Designing a minibinder for the thioredoxin-like protein YusE

A phenylalanine sits between a proline and a cysteine on a loop of the target, the thioredoxin-like protein YusE from Paenibacillaceae. An 88-residue minibinder is modelled against this site. All structures and binding changes here are computational predictions, not laboratory observations.

Target sequence: MNTKQSKITELNEKQLHALANIDIGKAAVLFTTPFCGTCKVALKMLEIVAETNVPYHLYQANINFTPFFREHWQIKSIPALVIIENGSIAKTIYAMRSVADLYEQLT

Starting binder: SDELFEVIEELLGEDLSEEQKEAFKEEVKNLPIDDPVDLDNIQFEDKDDAKMFLKVAYYFFKGEELENYDEKALDKLADRAIEVVERQ

A model of the two together, with the target as the first chain:
């Protein structure tokens, strides 16, 4: 039996610049680091949400490789889910308590 | 741990001074995460996690992302990093 789960595409800094300058509607970027246990939990929750009908294009980025965006988007804590609507930041979510909670915030 | 830095040094192709090692430890401690991480008690959930750690270390010391590295060699370094961490 072969099953394949959705993977959240990781963006580098060039790809984040492109995302920030192109209006693709609704997008969300989860910022993480490999030094962060709660980041793995947040990513797993986002991967589950990604298999649903949420109206956001979902991505991830490593904060250590994106120093411009850490500063420019004023990311204060990680994991952080940056919500982008119409080419600009709509909000940043730091409280990702459960799959249900995350789904509600993305619908 | 000195053993984890030996893996990093092999990836870099150069030895690190004690000052460089302390700088990386401080960088990791200063990440804005809820549960601060110490390189002496860091854990990897899988090999991809260990590979990402090595890439972050590479970026810190070289100032650029790791590219065009032998995948088999990176795989072996990741395995060694996991073994080192599990012994801590």
């Amino acid at each position: 039996m072969n099953t394949k789960q959705s993977k959240i595409t990781e963006l580098n800094e060039k790809q984040l610049h492109a995302l920030a300058n192109i209006d693709i509607g609704k997008a969300a970027v989860l910022f993480t680091t490999p030094f962060c246990g709660t980041c793995k939990v947040a990513l797993k929750m986002l991967e589950i949400v990604a298999e649903t009908n949420v109206p956001y294009h979902l991505y991830q980025a490593n904060i250590n490789f994106t120093p411009f965006f850490r500063e420019h988007w004023q990311i204060k804590s990680i994991p952080a889910l940056v919500i982008i609507e119409n080419g600009s930041i709509a909000k940043t979510i730091y409280a990702m308590r459960s799959v249900a909670d995350l789904y509600e915030q993305l619908t | 741990s000195d053993e984890l830095f030996e893996v990093i040094e092999e990836l870099l192709g150069e030895d690190l001074s004690e000052e460089q090692k302390e700088a990386f430890k401080e960088e990791v401690k200063n990440l804005p995460i809820d549960d601060p991480v110490d390189l002496d008690n860091i854990q990897f959930e899988d090999k991809d996690d260990a590979k990402m750690f090595l890439k972050v270390a590479y970026y810190f010391f070289k100032g650029e992302e790791l590219e065009n590295y032998d995948e088999k060699a990176l795989d072996k370094l990741a395995d060694r990093a996991i073994e080192v961490v599990e012994r801590q």

Each round edits the running best, initially the starting binder. Edited residues always belong to the binder.

1. Asp49, in helix 3, only grazes target Pro34 and Lys40. What does p.Asp49Asn do to predicted affinity? Result: It raises it, and the edit is kept. Asn49 hydrogen-bonds to the backbone of target Pro34, probably because its amide supplies a donor that aspartate lacks. Binder Asp46 also gains a salt bridge with target Lys40, and binder Asn30 a backbone hydrogen bond to target Arg70.

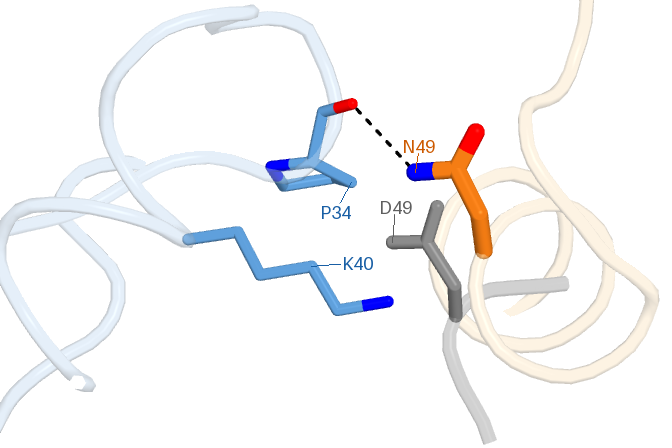
The p.Asp49Asn edit, with the old side chain gray, the new one orange, and target Pro34 and Lys40 blue. Only one of the repeated predictions is pictured each time, with dashes for its possible hydrogen bonds; the description keeps to bonds found in a majority of the models.

2. Val28, in helix 2, rests against target Phe35, and loop residue Glu65 against target Phe65. Is p.Val28Glu/p.Glu65Leu predicted to bind more strongly or more weakly than the running best? Result: Far more weakly. No reliable complex emerges. Burying a charge beside target Phe35 is a plausible cause, though either edit could be responsible.

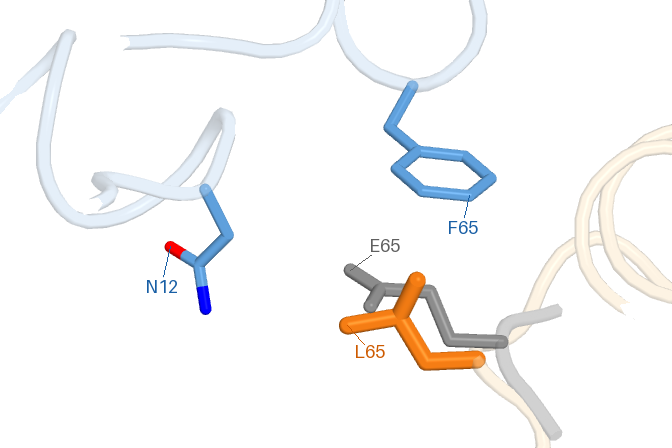
The p.Glu65Leu edit with target Asn12 and Phe65.

3. Loop residue Ile42 lies against target Phe35. Following p.Ile42Leu, how does modelled binding compare with the running best? Result: It is worse. Leu42 scarcely reaches the ring, suggesting that side-chain branching matters here as well as hydrophobicity.

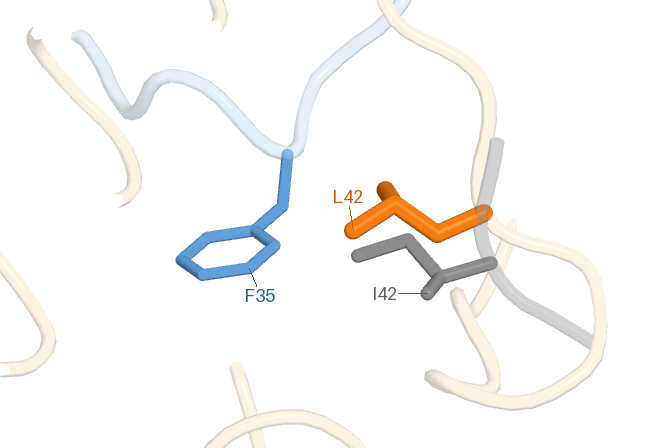
The p.Ile42Leu edit with target Phe35.

4. Glu27, in helix 2, brushes target Arg70, while Met52, in helix 3, contacts target Pro34 and Phe65. What does p.Glu27Tyr/p.Met52Gln do to computed affinity? Result: It raises it, and both edits carry forward. Tyr27 hydrogen-bonds to target Asn64, Gln52 retains only target Pro34, and binder Asn30 loses its bond to target Arg70. The new bond may outweigh these losses, but neither edit is tested alone.

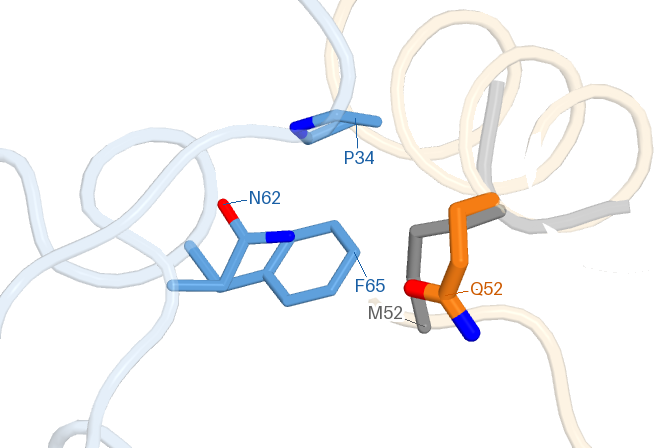
The p.Met52Gln edit with target Pro34, Asn62 and Phe65.

5. Lys25, in helix 2, has no consistent target contact, and Phe53, in helix 3, meets target Phe35. Is p.Lys25Arg/p.Phe53Val expected to be a stronger or weaker binder? Result: Stronger, and it becomes the running best. Arg25 still has no regular target partner, while Val53 touches both target Pro34 and Phe35. The compact valine may fit this loop better, though arginine could contribute.

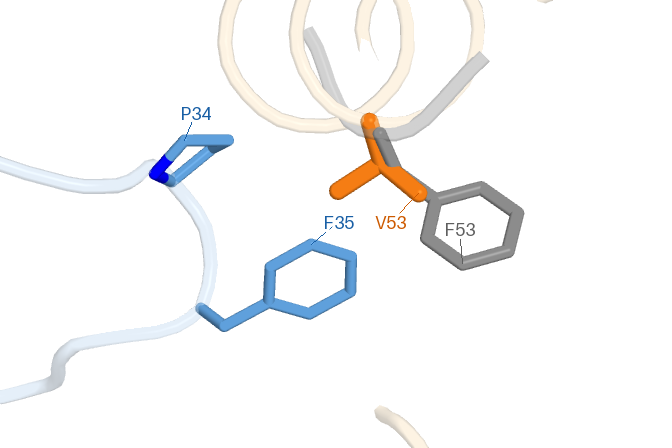
The p.Phe53Val edit with target Pro34 and Phe35.

6. In helix 3, Val53 contacts target Pro34 and Phe35, and Tyr59 contacts target Phe65. Following p.Val53Tyr/p.Tyr59Met, how does predicted binding compare? Result: It is far worse. Both positions keep their partners, but binder Ile42 loses target Phe35. The bulky Tyr53 may crowd it out, and removing the ring at position 59 may also cost something.

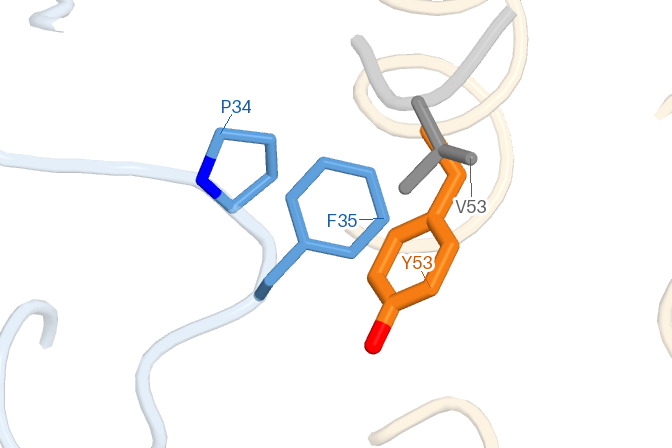
The p.Val53Tyr edit with target Pro34 and Phe35.

7. Loop residue Asp46 forms a salt bridge with target Lys40, and Val53 sits against target Pro34 and Phe35. What does p.Asp46Ser/p.Val53Ala do to modelled affinity? Result: It lowers it. The salt bridge disappears, Ala53 keeps both partners, and binder Ile33 trades target Ile78 for Thr33. The lost charge pair, thinner packing or both could explain the decline.

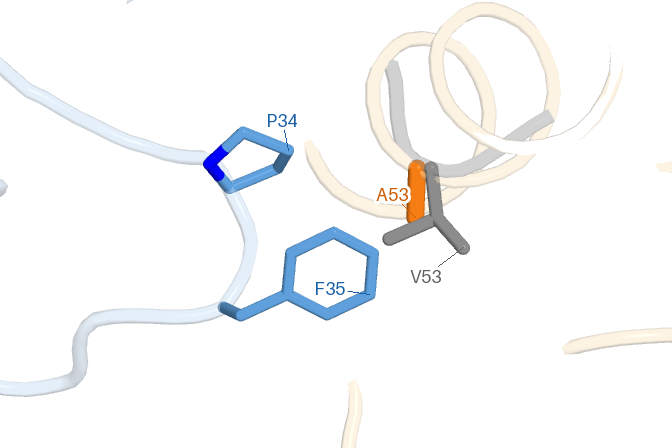
The p.Val53Ala edit with target Pro34 and Phe35.

8. Loop residues Leu31 and Glu65 touch target Phe35 and Phe65, respectively. Is p.Leu31Phe/p.Glu65Leu a stronger or weaker binder in the predictions? Result: Much weaker. Phe31 meets target Thr33, Ile63 and Asn64 instead of Phe35, and binder Ile33 loses target Cys36, so the ring may fit poorly. Leu65 keeps its partner but remains suspect, since it also appears in round 2.

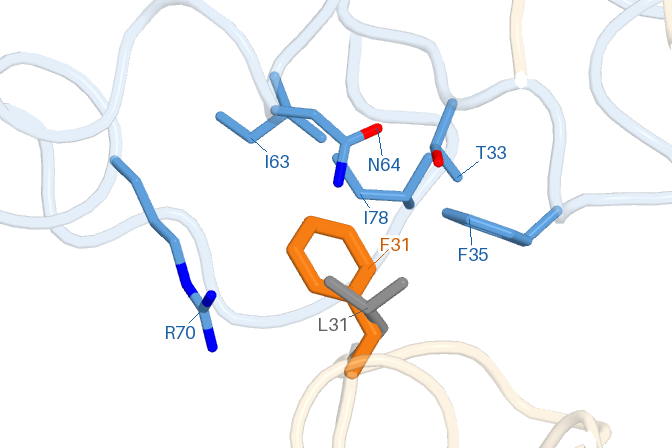
The p.Leu31Phe edit with target Thr33, Phe35, Ile63 and Asn64.

9. Phe24, in helix 2, skims target Phe35, while loop residue Ile33 nestles against target Phe35, Cys36 and Ile78. Following p.Phe24Ala/p.Ile33Tyr, how does computed binding compare? Result: It is far worse. Ala24 has no lasting target contact, Tyr33 exchanges target Ile78 for Thr33, and binder Pro32 gains target Lys76. Tyrosine may be too large here, and alanine may leave a cavity.

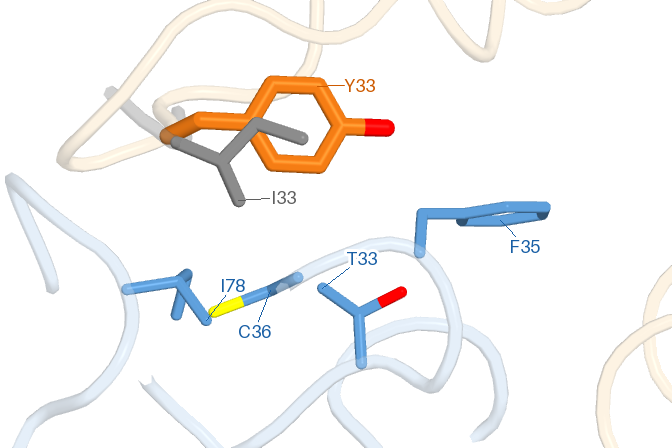
The p.Ile33Tyr edit with target Thr33, Phe35, Cys36 and Ile78.

10. Tyr27 hydrogen-bonds to target Asn64, and Val56, in helix 3, sits among target Pro34, Phe35, Asn64 and Phe65. What does p.Tyr27Val/p.Val56Leu do to predicted affinity? Result: It lowers it sharply. The binder cannot be placed with confidence. Valine cannot make tyrosine's side-chain hydrogen bond, and leucine may overfill the space at position 56.

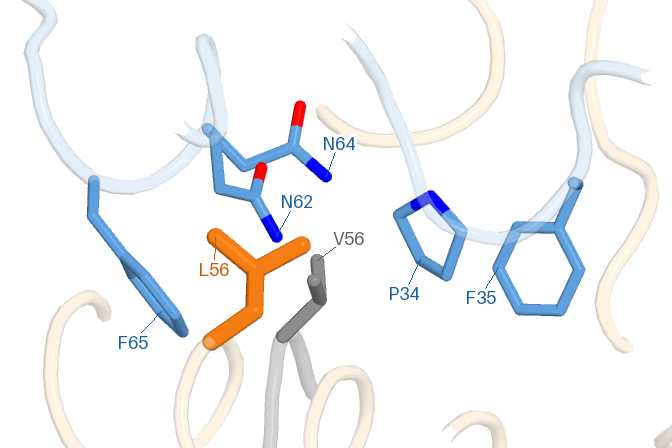
The p.Val56Leu edit with target Pro34, Phe35, Asn64 and Phe65.

11. Tyr27 bonds to target Asn64, and Leu31 leans on target Phe35. Is p.Tyr27Leu/p.Leu31Met modelled as a stronger or weaker binder? Result: Neither; it is about on par, and the running best stays. Leu27 loses the hydrogen bond, while Met31 reaches target Thr33, Phe35 and Asn64. The flexible methionine may compensate, or the bond may matter little.

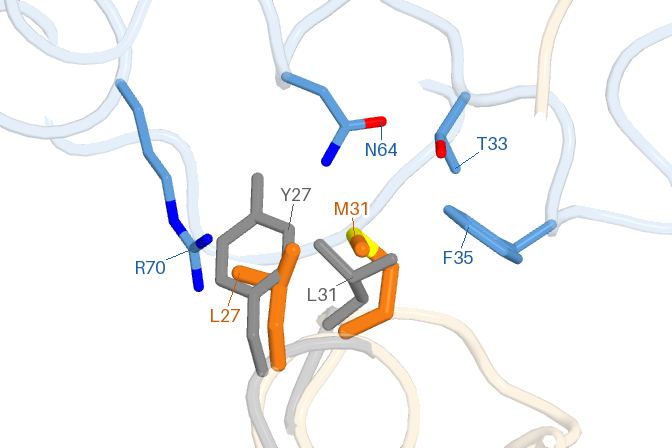
The p.Tyr27Leu/p.Leu31Met edits with target Thr33, Phe35, Asn64 and Arg70.

12. Loop residue Glu45 forms a salt bridge with target Lys40, and Val56 contacts target Pro34, Phe35, Asn64 and Phe65. Following p.Glu45Leu/p.Val56Gly, how does expected binding compare? Result: It is much worse, with no dependable bound arrangement. Leucine removes a charge, while glycine probably leaves a gap and may loosen helix 3.

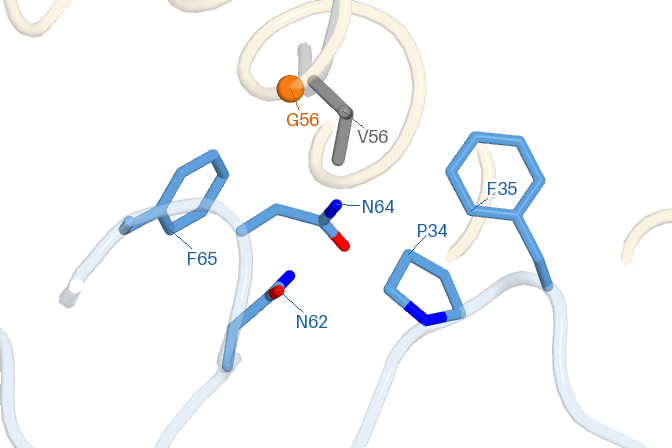
The p.Val56Gly edit with target Pro34, Phe35, Asn64 and Phe65.

13. Loop residue Pro32 rests on target Arg70 and shares a backbone-to-backbone hydrogen bond with target Ile78. What does p.Pro32Glu do to computed affinity? Result: It lowers it greatly. Glu32 hydrogen-bonds to target Thr38 instead, and binder Ile33 loses target Phe35, Cys36 and Ile78. Proline's rigid ring probably shapes the loop and positions its neighbour.

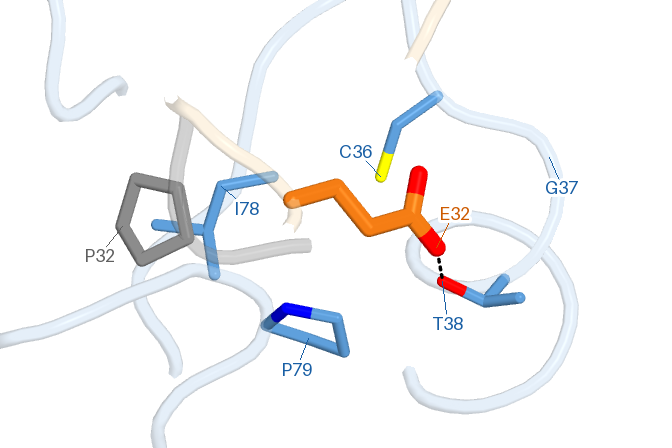
The p.Pro32Glu edit, with the old binder laid onto the new pose, near target Cys36, Thr38 and Ile78.

14. Gln52 and Val56 both touch target Pro34, and Val56 also meets target Phe35, Asn64 and Phe65. Is p.Gln52Asp/p.Val56Ala predicted to be a stronger or weaker binder? Result: Far weaker. Asp52 keeps its partner, but Ala56 loses target Pro34 and Phe65. Alanine seems too small, and aspartate's charge may suit this nonpolar patch poorly.

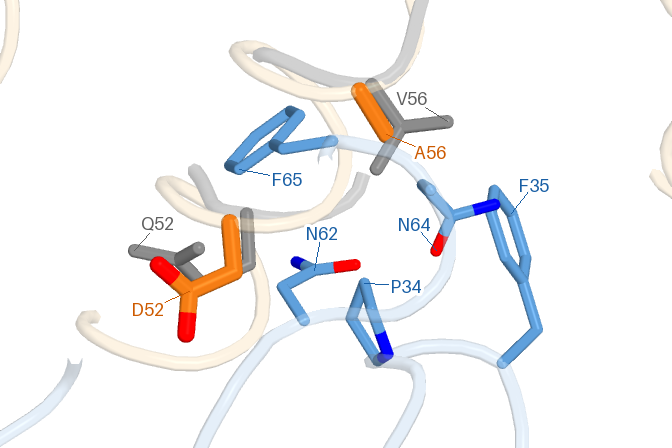
The p.Gln52Asp/p.Val56Ala edits with target Pro34, Phe35, Asn64 and Phe65.

15. Val56 spans target Pro34, Phe35, Asn64 and Phe65. Following p.Val56Ile, how does modelled binding compare? Result: It is worse. Ile56 keeps the same partners, so the contacts do not explain the drop. A space closely fitted to valine would agree with every substitution tried here.

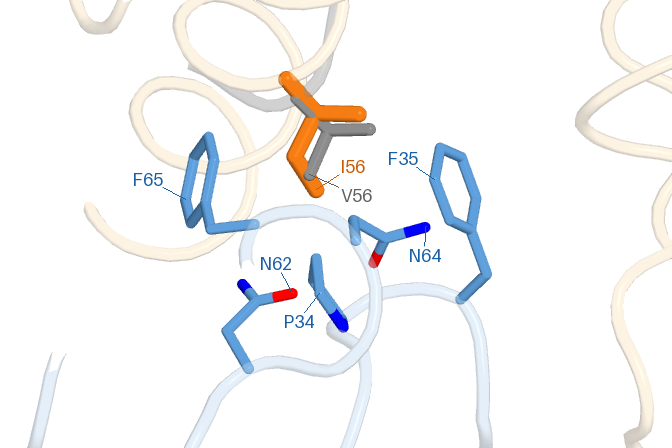
The p.Val56Ile edit with target Pro34, Phe35, Asn64 and Phe65.

16. Phe24 makes only glancing contact with target Phe35. What does p.Phe24Ser do to predicted affinity? Result: It lowers it. Ser24 has no persistent target contact, although binder Pro32 gains target Ser77. The binder's ring may mainly support its own fold, which would also fit round 9.

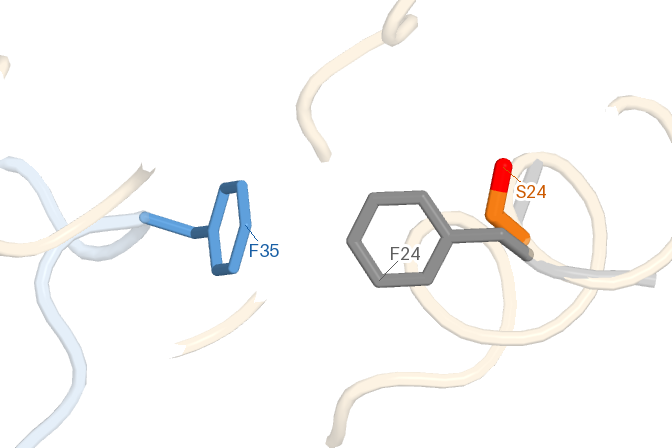
The p.Phe24Ser edit with target Phe35.

17. Ile42 presses against target Phe35, and Tyr59 against target Phe65. Is p.Ile42Val/p.Tyr59Met expected to be a stronger or weaker binder? Result: Far weaker. No trustworthy complex is available to inspect. Packing may suffer at either target ring, but the two effects cannot be separated.

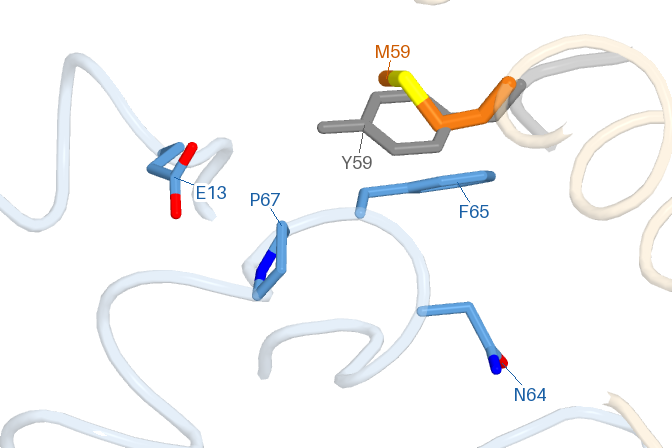
The p.Tyr59Met edit, with the variant laid onto the earlier design's pose, near target Glu13, Asn64, Phe65 and Pro67.

The overall best is the design from round 5, carrying p.Lys25Arg/p.Glu27Tyr/p.Asp49Asn/p.Met52Gln/p.Phe53Val. It is predicted to bind far better than the start, with a confidently modelled interface.

Final binder: SDELFEVIEELLGEDLSEEQKEAFREYVKNLPIDDPVDLDNIQFEDKDNAKQVLKVAYYFFKGEELENYDEKALDKLADRAIEVVERQ

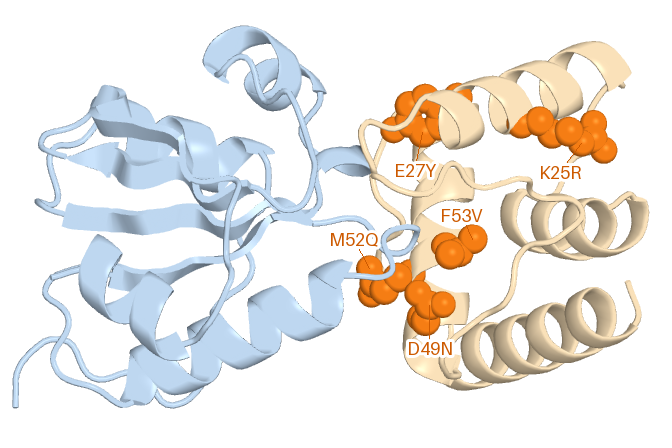
The final complex, with the target pale blue, the binder pale orange and side chains that differ from the start as orange spheres.

The predictions favor a snug aliphatic surround for target Phe35, supplied by binder Val28, Leu31, Ile33, Val37, Ile42, Val53 and Val56. Shape appears to matter, since even leucine at 42 or isoleucine at 56 lowers predicted affinity. Binder Val56, Tyr59 and Glu65 cover target Phe65. Proline is favored at binder position 32, whose backbone bonds to target Ile78, and phenylalanine at 24, perhaps as structural support.

Around this core, the predictions favor asparagine at binder position 49 for the backbone of target Pro34, the only improvement traced to a single edit. Paired edits give more tentative support to acidic binder residues at 45 and 46 facing target Lys40, and to binder Tyr27 with Gln52. With the same caution, they advise against aromatic rings at binder positions 31, 33 and 53, negative charges at 28 and 52, and anything smaller than valine at 56.